The binder covers a mixed surface on its target, an N-acetyltransferase domain-containing protein. Greasy side chains from strands and a helix lie beside a charged, polar loop, with a helix bearing arginines just beyond.

The target sequence is: MNIRKAELKDASAIRILMEQLGYPTEEGFIAKKLDSFSDRSDHKDLVYELEGKVLGFISLHFIPQIAFEVDYAVISYFVVDDDSRSLGIGKALEEHGTALAIERKCKRIMVHSNARRTDAHRFYLRQGFVEYPKDFVKFL

The binder, an antibody Fv, starts as: VH: QVQLQESGPGLVKPSETLSLTCAVSGYSITKGGPLGWIRQPPGKGLEWIGSILVDGNAGYNPSLKSRVTISVDTSKNQFSLKLSSVTAADTAVYYCAGGELGSSGFANWGQGTLVTVSS VL: QSVLTQPPSVSAAPGQKVTISCSGSSSNIGSSSLSWYQQLPGTAPKKLIYDNSKRASGIPDRFSGSKSGTSATLGITGLQTGDEADYYCGTNDSGGDLVFGGGTKLEIK

Predicted starting complex, target first:
């Protein structure tokens, strides 16, 4: 299987992918985050790896709800290496994340996409997502 | 020296399936670089058909997706294209191509083979 | 699907310089690495430039590539009659499609 749990050894590759997504950071920061998340059941960090190269990364959260017995799933970060986007990697990662949500009995999986990221919207629509009500942000 | 060679029938009847094979030599496709099919109708530009990784993950041109299958045979060091329900609009030179993980584009191309769809 | 726009043709004399443009959007050129291909008459495409500006193996330094924002440029200096060909840009888009430009015919007069 080419999709696996992100490990500390992936921190360098994940840093590069996060920079491509628009989140520049340090390798050490990523390593600390991966270590702190390694045993959590409500958070999954996954990589797509082929021939020793990490080509994609997806971060998922499972959010408990006071109104319902089951969690809902959120894609927090999702990036495929910019040279590898036409190879089905994004589809494979999203479908794996959806399968994890289904196994957890979630009824929906959500992603919050910036309105200016209309390019990413086509991928999500192709994957079966639908546009949903607006979010509001208050900076603190 | 890496070489790619397309093979298959040069004439296909309408409604039938176009089937091509790309034989790769001088390089093991198990090295995991992208393997692609691109076509060019006579006198026109390049059109991506689809790409595949050795693990079977593939991406396809949405305009062709319902009719296209690309597959890999690592034991023969080959990959293939099947395009079903062809029409005259599928007449083109068909190229197979190979790239490298982490680099843009296709570094190695076959010579191309003309496939004519005609009754 | 994304569209990459190239001029249909350009022309110049031997020894001169030309540039060939490729215009796209934030969803393709603005977010993905771009390649350039040369297609000599009757032959398969050949990769000239990859990762926006890197020359493929065996490509002379009179070929150069650059990218700014949502546009890319192929530069050819010291034009030779053997450079007469069609030139294509190509890139991935963020929707998961690979796209090529329509091609530019370079004529040497």
């Amino acid at each position: 299987m080419n999709i696996r749990k992100a490990e500390l050894k992936d921190a360098s590759a994940i840093r590069i992918l996060m920079e491509q997504l628009g989140y520049p950071t340090e390798e050490g920061f990523i390593a600390k985050k991966l270590d702190s998340f390694s045993d959590r059941s409500d958070h999954k960090d996954l990589v797509y790896e082929l021939e020793g190269k990490v080509l994609g990364f997806i971060s998922l959260h499972f959010i408990p709800q006071i109104a319902f017995e089951v969690d809902y799933a959120v894609i927090s970060y999702f990036v495929v290496d910019d040279d590898s986007r036409s190879l089905g990697i994004g589809k494979a990662l999203e479908e794996h994340g959806t399968a994890l949500a289904i196994e957890r009995k979630c009824k929906r999986i959500m992603v919050h996409s910036n309105a200016r990221r209309t390019d990413a919207h086509r991928f999500y629509l192709r994957q079966g997502f639908v546009e949903y009500p607006k979010d509001f942000v208050k900076f603190l | 020296q890496v070489q790619l060679q397309e093979s298959g029938p040069g004439l296909v009847k309408p409604s039938e399936t176009l089937s091509l094979t790309c034989a790769v030599s001088g390089y093991s496709i198990t090295k995991g670089g992208p393997l692609g099919w691109i076509r060019q109708p006579p006198g026109k530009g390049l059109e991506w058909i689809g790409s595949i990784l050795v693990d079977g993950n593939a991406g396809y041109n949405p305009s062709l997706k319902s009719r296209v299958t690309i597959s890999v045979d690592t034991s023969k060091n080959q990959f293939s294209l099947k395009l079903s329900s062809v029409t005259a609009a599928d007449t083109a030179v068909y190229y197979c191509a190979g790239g490298e993980l982490g680099s843009s584009g296709f570094a190695n191309w076959g010579q191309g083979t003309l496939v004519t769809v005609s009754s | 699907q994304s569209v990459l726009t190239q001029p249909p043709s350009v022309s110049a004399a031997p020894g001169q310089k030309v540039t060939i443009s490729c215009s796209g959007s934030s969803s393709n050129i603005g977010s993905s690495s771009l390649s350039w291909y040369q297609q000599l008459p009757g032959t398969a495409p050949k990769k000239l430039i990859y990762d926006n500006s890197k020359r493929a193996s065996g490509i002379p330094d009179r070929f150069s590539g650059s990218k700014s924002g949502t546009s890319a440029t192929l530069g050819i200096t010291g034009l030779q009659t053997g450079d007469e060909a069609d030139y294509y840009c190509g890139t991935n888009d963020s929707g998961g499609d690979l796209v090529f430009g329509g091609g530019t015919k370079l004529e040497i007069k």

All structures and outcomes here are model predictions, and experiments might show otherwise. Numbering runs sequentially along each chain. Antibody residues are marked heavy or light, and all others belong to the target. Each variant is built on and compared with the best design so far, the incumbent.

Heavy S104N changes a CDR-H3 serine that only grazes Asp83 in the target's loop. The replacement is predicted to improve binding. The asparagine rests against Asp83 and hydrogen-bonds to it, probably because its longer side chain reaches farther. Heavy Leu101 also gains contact with Leu55, and light Ser33 adds a backbone hydrogen bond to Asp83, while light Ser32 loses its bond to Arg85. This variant becomes the incumbent.

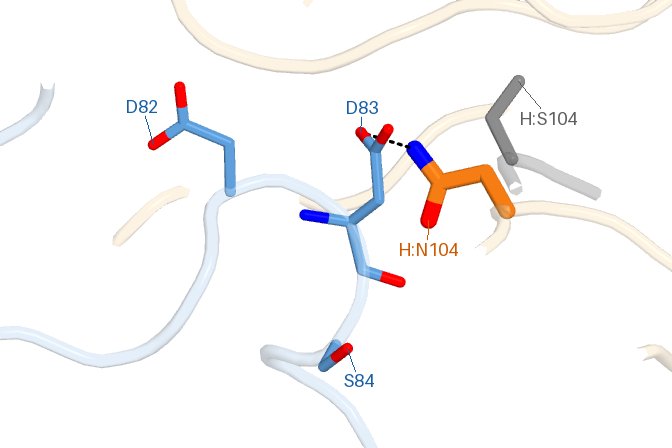
Heavy S104N near Asp82, Asp83 and Ser84, with the old side chain gray, the new one orange and target residues blue. These views use one predicted model apiece and draw its polar contacts as dashes; some don't hold up in repeat predictions, and the text doesn't count them.

Heavy N57Y alters a CDR-H2 asparagine that hydrogen-bonds to Tyr48. The result is a large predicted loss, and the antibody can no longer be placed with confidence. That leaves no trustworthy contacts to inspect, but the ring may be too bulky for the space beside Tyr48.

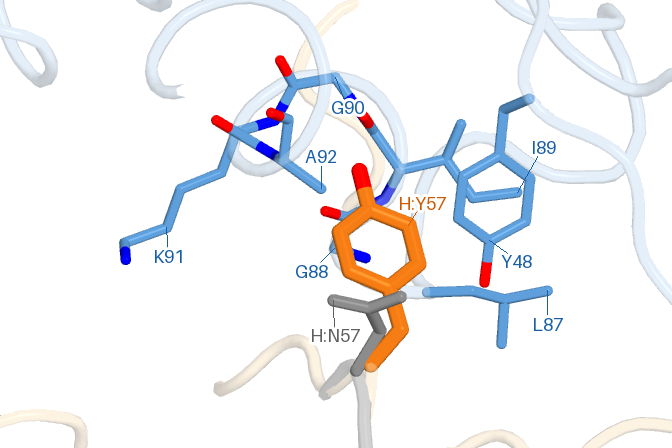
Heavy N57Y laid onto the incumbent's pose, near Tyr48 and the stretch from Leu87 to Ala92.

In light S33L, the CDR-L1 serine being replaced holds Asp83 through both side chain and backbone. Predicted affinity falls steeply, and the binding arrangement becomes uncertain. Leucine has no hydroxyl to donate, and crowding a carboxylate with a greasy group is probably costly.

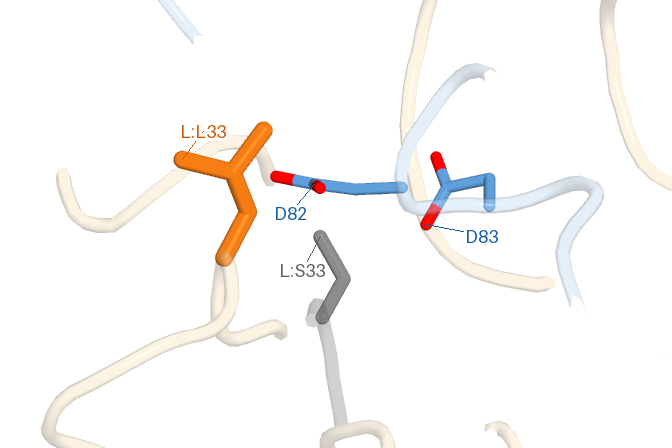
Light S33L beside Asp82 and Asp83.

Light D51Q concerns a CDR-L2 aspartate lying close to Asp83, which is also negative. The variant is predicted to bind more tightly and takes over as incumbent. The glutamine makes no lasting target contact, though heavy Asn104 gains a backbone-to-backbone hydrogen bond with Asp83. Relief of charge repulsion is the likely explanation: a residue can help without touching anything.

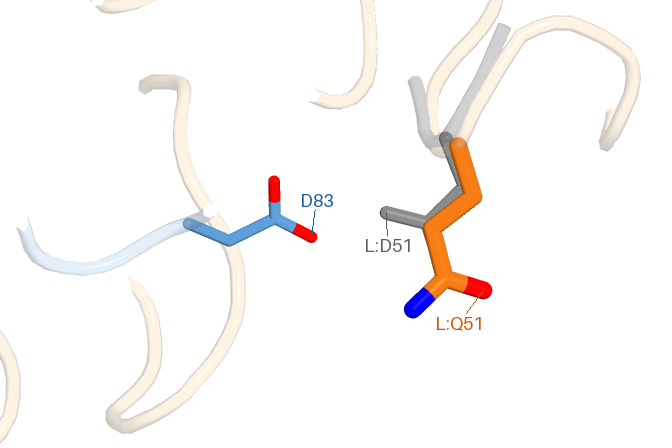
Light D51Q with Asp83.

Heavy L53Y replaces a CDR-H2 leucine nestled among Tyr48, Leu50, Leu87 and Ile89. This is predicted to impair binding severely, and no reliable complex emerges. Leucine seems to fit this hydrophobic patch closely, leaving little room for a rigid ring with a polar tip.

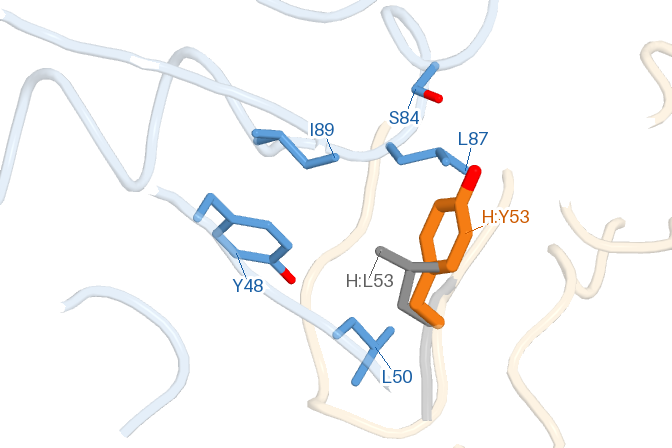
Heavy L53Y superimposed on the incumbent's pose, among Tyr48, Leu50, Ser84, Leu87 and Ile89.

Nearby, heavy D55E lengthens an aspartate that hydrogen-bonds to Asn2 and Tyr48. Predicted affinity falls. The glutamate keeps the bond to Tyr48 and touches Leu50 and Asn2, but no longer hydrogen-bonds to Asn2; light Ser27 also loses a bond to Asp119. Since the charge is unchanged, the extra length probably misplaces the carboxylate.

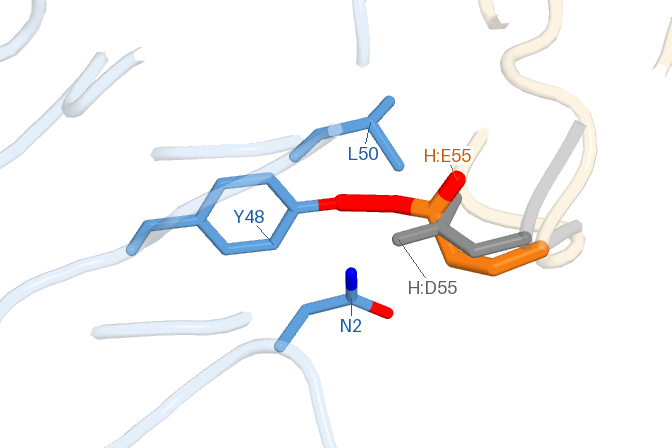
Heavy D55E with Asn2, Tyr48 and Leu50.

Light D93W acts on a CDR-L3 aspartate that forms a salt bridge with Arg122 while sitting near the like-charged Asp119. It is predicted to diminish binding greatly, leaving the antibody's position in doubt. Losing the salt bridge and adding a large ring presumably outweigh any relief of repulsion.

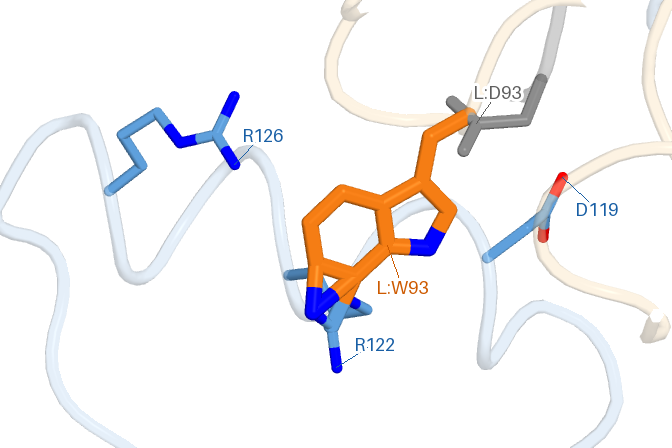
Light D93W near Asp119, Arg122 and Arg126.

Heavy L101I moves the branch point of a CDR-H3 leucine that lies against Leu50, Lys53 and Leu55. The variant is predicted to bind more weakly. Isoleucine keeps those neighbors and adds Glu51, so the contacts do not explain the loss. Branching next to the backbone may suit this loop less well.

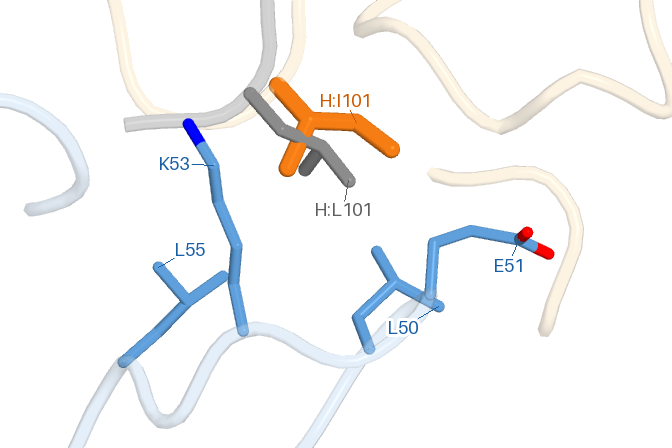
Heavy L101I with Leu50, Glu51, Lys53 and Leu55.

Heavy G59I adds a side chain to a CDR-H2 glycine that skims Ser86, Leu87 and Gly88. A large predicted loss follows, without a dependable bound structure. The target's loop may pass too close to admit isoleucine.

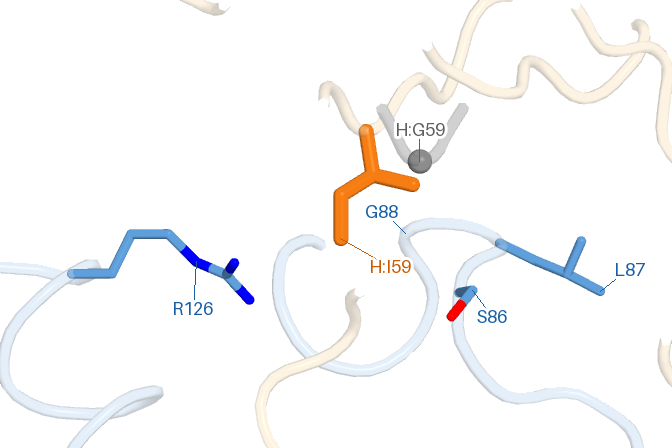
Heavy G59I near Ser86, Leu87, Gly88 and Arg126.

Light N92D/L98W changes CDR-L3 in two places. Light Asn92 leans on Arg85 and hydrogen-bonds to Ser86, while light Leu98 only brushes Ser86. Together they are predicted to boost binding, and both enter the incumbent. The new residues keep much the same contacts. Light Ser94 gains a bond to the backbone of Asp119 and light Asp93 is no longer close to that acid, but hydrogen bonds from heavy Asn104 to Asp83 and light Ser27 to Asp119 are lost. A negative charge near Arg85 could help, as could tryptophan's bulk within the antibody, but neither replacement can be credited alone.

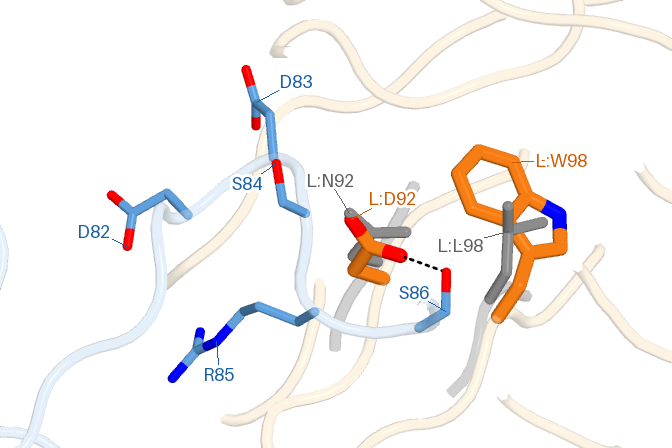
Light N92D/L98W beside the loop from Asp82 to Ser86.

Light S94D replaces the serine now bonded to the backbone of Asp119. The change is predicted to impair binding. The aspartate forms a salt bridge with Arg85, and other hydrogen bonds to that arginine appear, but it gives up the serine's bond and presses a negative charge against Asp119. Heavy Asn57 also loses some contact with Tyr48. The new salt bridge apparently cannot cover these costs.

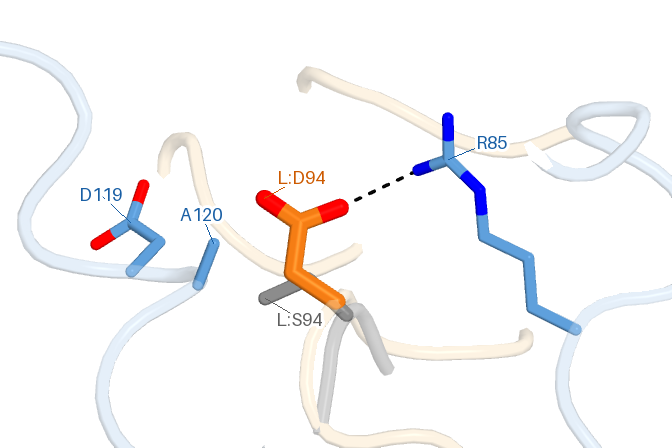
Light S94D with Arg85, Asp119 and Ala120.

Heavy G59H returns to the glycine skimming Ser86 through Gly88. Predicted affinity falls sharply, and the docking is unreliable. With both polar histidine and greasy isoleucine faring badly, lack of room is the simplest inference, though the backbone may also need glycine's flexibility.

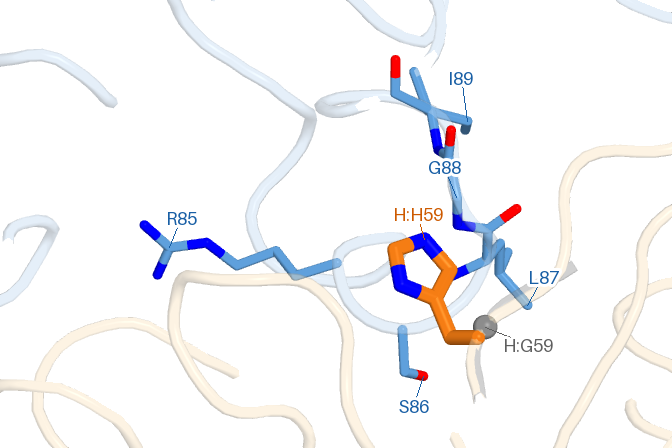
Heavy G59H overlaid on the incumbent's pose, along the stretch from Arg85 to Ile89.

Heavy L53M/light S94R changes both the leucine in the hydrophobic patch and the serine bonded to Asp119. The pair is predicted to bind far more weakly, with no convincing placement. Methionine may fill the patch poorly, or arginine may be crowded or repelled near Arg85; this variant cannot separate the two.

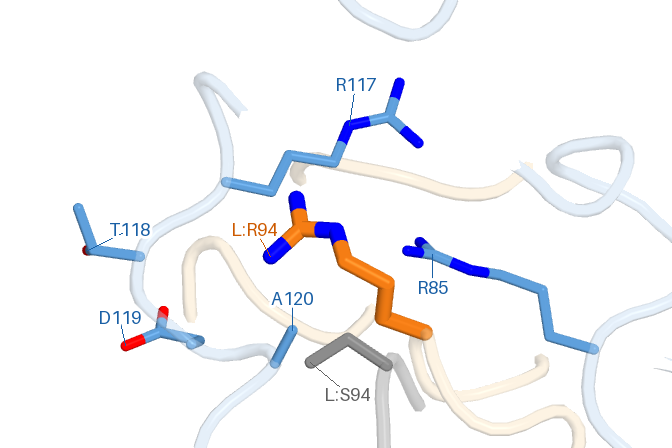
Light S94R placed on the incumbent's pose, near Arg85 and the stretch from Arg117 to Ala120.

Light G95V alters a CDR-L3 glycine whose backbone hydrogen-bonds to Arg126. Predicted binding is essentially unchanged, so the incumbent stays. Valine keeps that bond and rests against Arg122 and Arg126. Meanwhile, light Ser94 loses its bond to Asp119, and heavy Asn57 trades its bond to Tyr48 for bonds to the backbone of Leu87 and Gly88. The gains and losses may simply cancel.

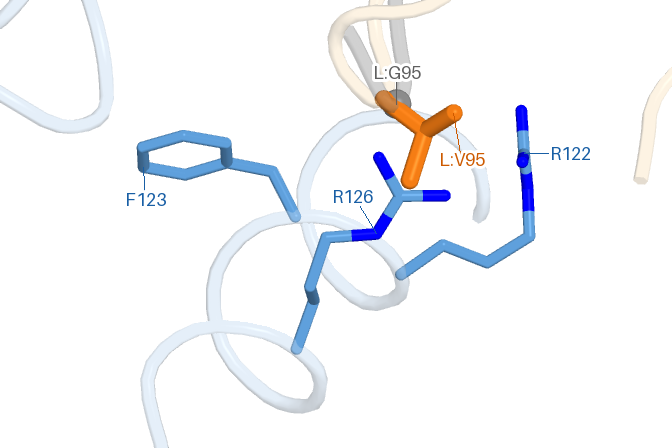
Light G95V with Arg122, Phe123 and Arg126.

Heavy N57V revisits the asparagine that touches and hydrogen-bonds to Tyr48. This brings a predicted gain, and the variant becomes the incumbent. Valine gives up the hydrogen bond but settles against Tyr48, Gly88, Ile89 and Ala92, while heavy Asp55 loses some contact with Asn2. Set beside the tyrosine result, this suggests a small hydrophobic hollow that rewards a compact side chain.

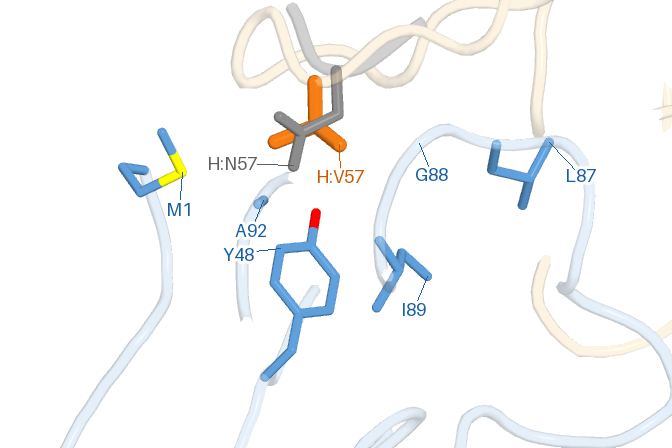
Heavy N57V among Met1, Tyr48, Leu87, Gly88, Ile89 and Ala92.

Light S26G trims a CDR-L1 serine in marginal contact with Asp119. Predicted affinity holds about level, and the replacement is not kept. Glycine makes no persistent target contact, so the serine probably contributes little.

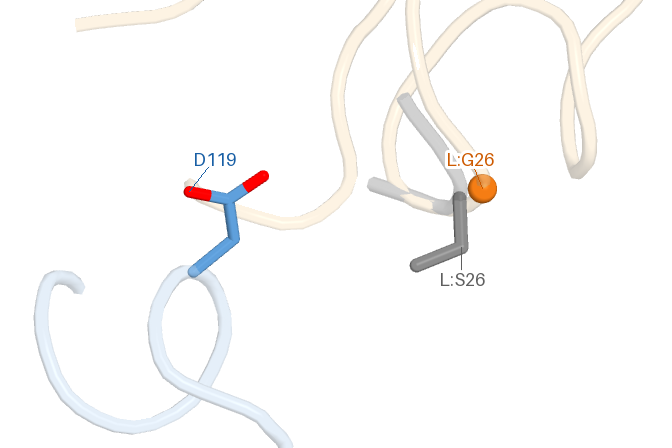
Light S26G near Asp119.

The best design overall carries heavy N57V/S104N and light D51Q/N92D/L98W. It has a confidently modelled interface and is predicted to bind far more tightly than the starting antibody.

Its sequence is: VH: QVQLQESGPGLVKPSETLSLTCAVSGYSITKGGPLGWIRQPPGKGLEWIGSILVDGVAGYNPSLKSRVTISVDTSKNQFSLKLSSVTAADTAVYYCAGGELGSNGFANWGQGTLVTVSS VL: QSVLTQPPSVSAAPGQKVTISCSGSSSNIGSSSLSWYQQLPGTAPKKLIYQNSKRASGIPDRFSGSKSGTSATLGITGLQTGDEADYYCGTDDSGGDWVFGGGTKLEIK

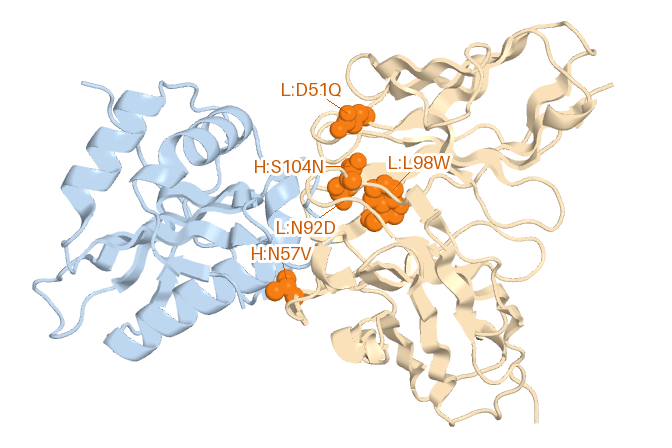
The final complex, with the target pale blue, the binder pale orange and side chains that differ from the start as orange spheres.

On the hydrophobic patch around Tyr48, Leu50, Leu87 and Ile89, the predictions favor well-fitted aliphatic side chains: leucine at heavy 53 and 101, and valine at heavy 57. At its rim, a short aspartate at heavy 55 bonds to Asn2 and Tyr48. Tyrosine is disfavored at heavy 53 and 57, and heavy 59 is best left as glycine.

Around Asp83, they favor neutral polar residues, with serine at light 33, asparagine at heavy 104 and glutamine in place of the acid at light 51. Light Asp92, which contacts Arg85 and Ser86, is accepted alongside light Trp98 even though it ends up near Asp83.

On the arginine-bearing helix, the modelled interface pairs light Asp93 with Arg122 and light Asp97 with Arg126, while a neutral serine at light 94 suits Asp119. The predictions argue against trading these polar contacts at light 33 or 93 for greasy bulk, and against making a salt bridge that also presses an acid against Asp119.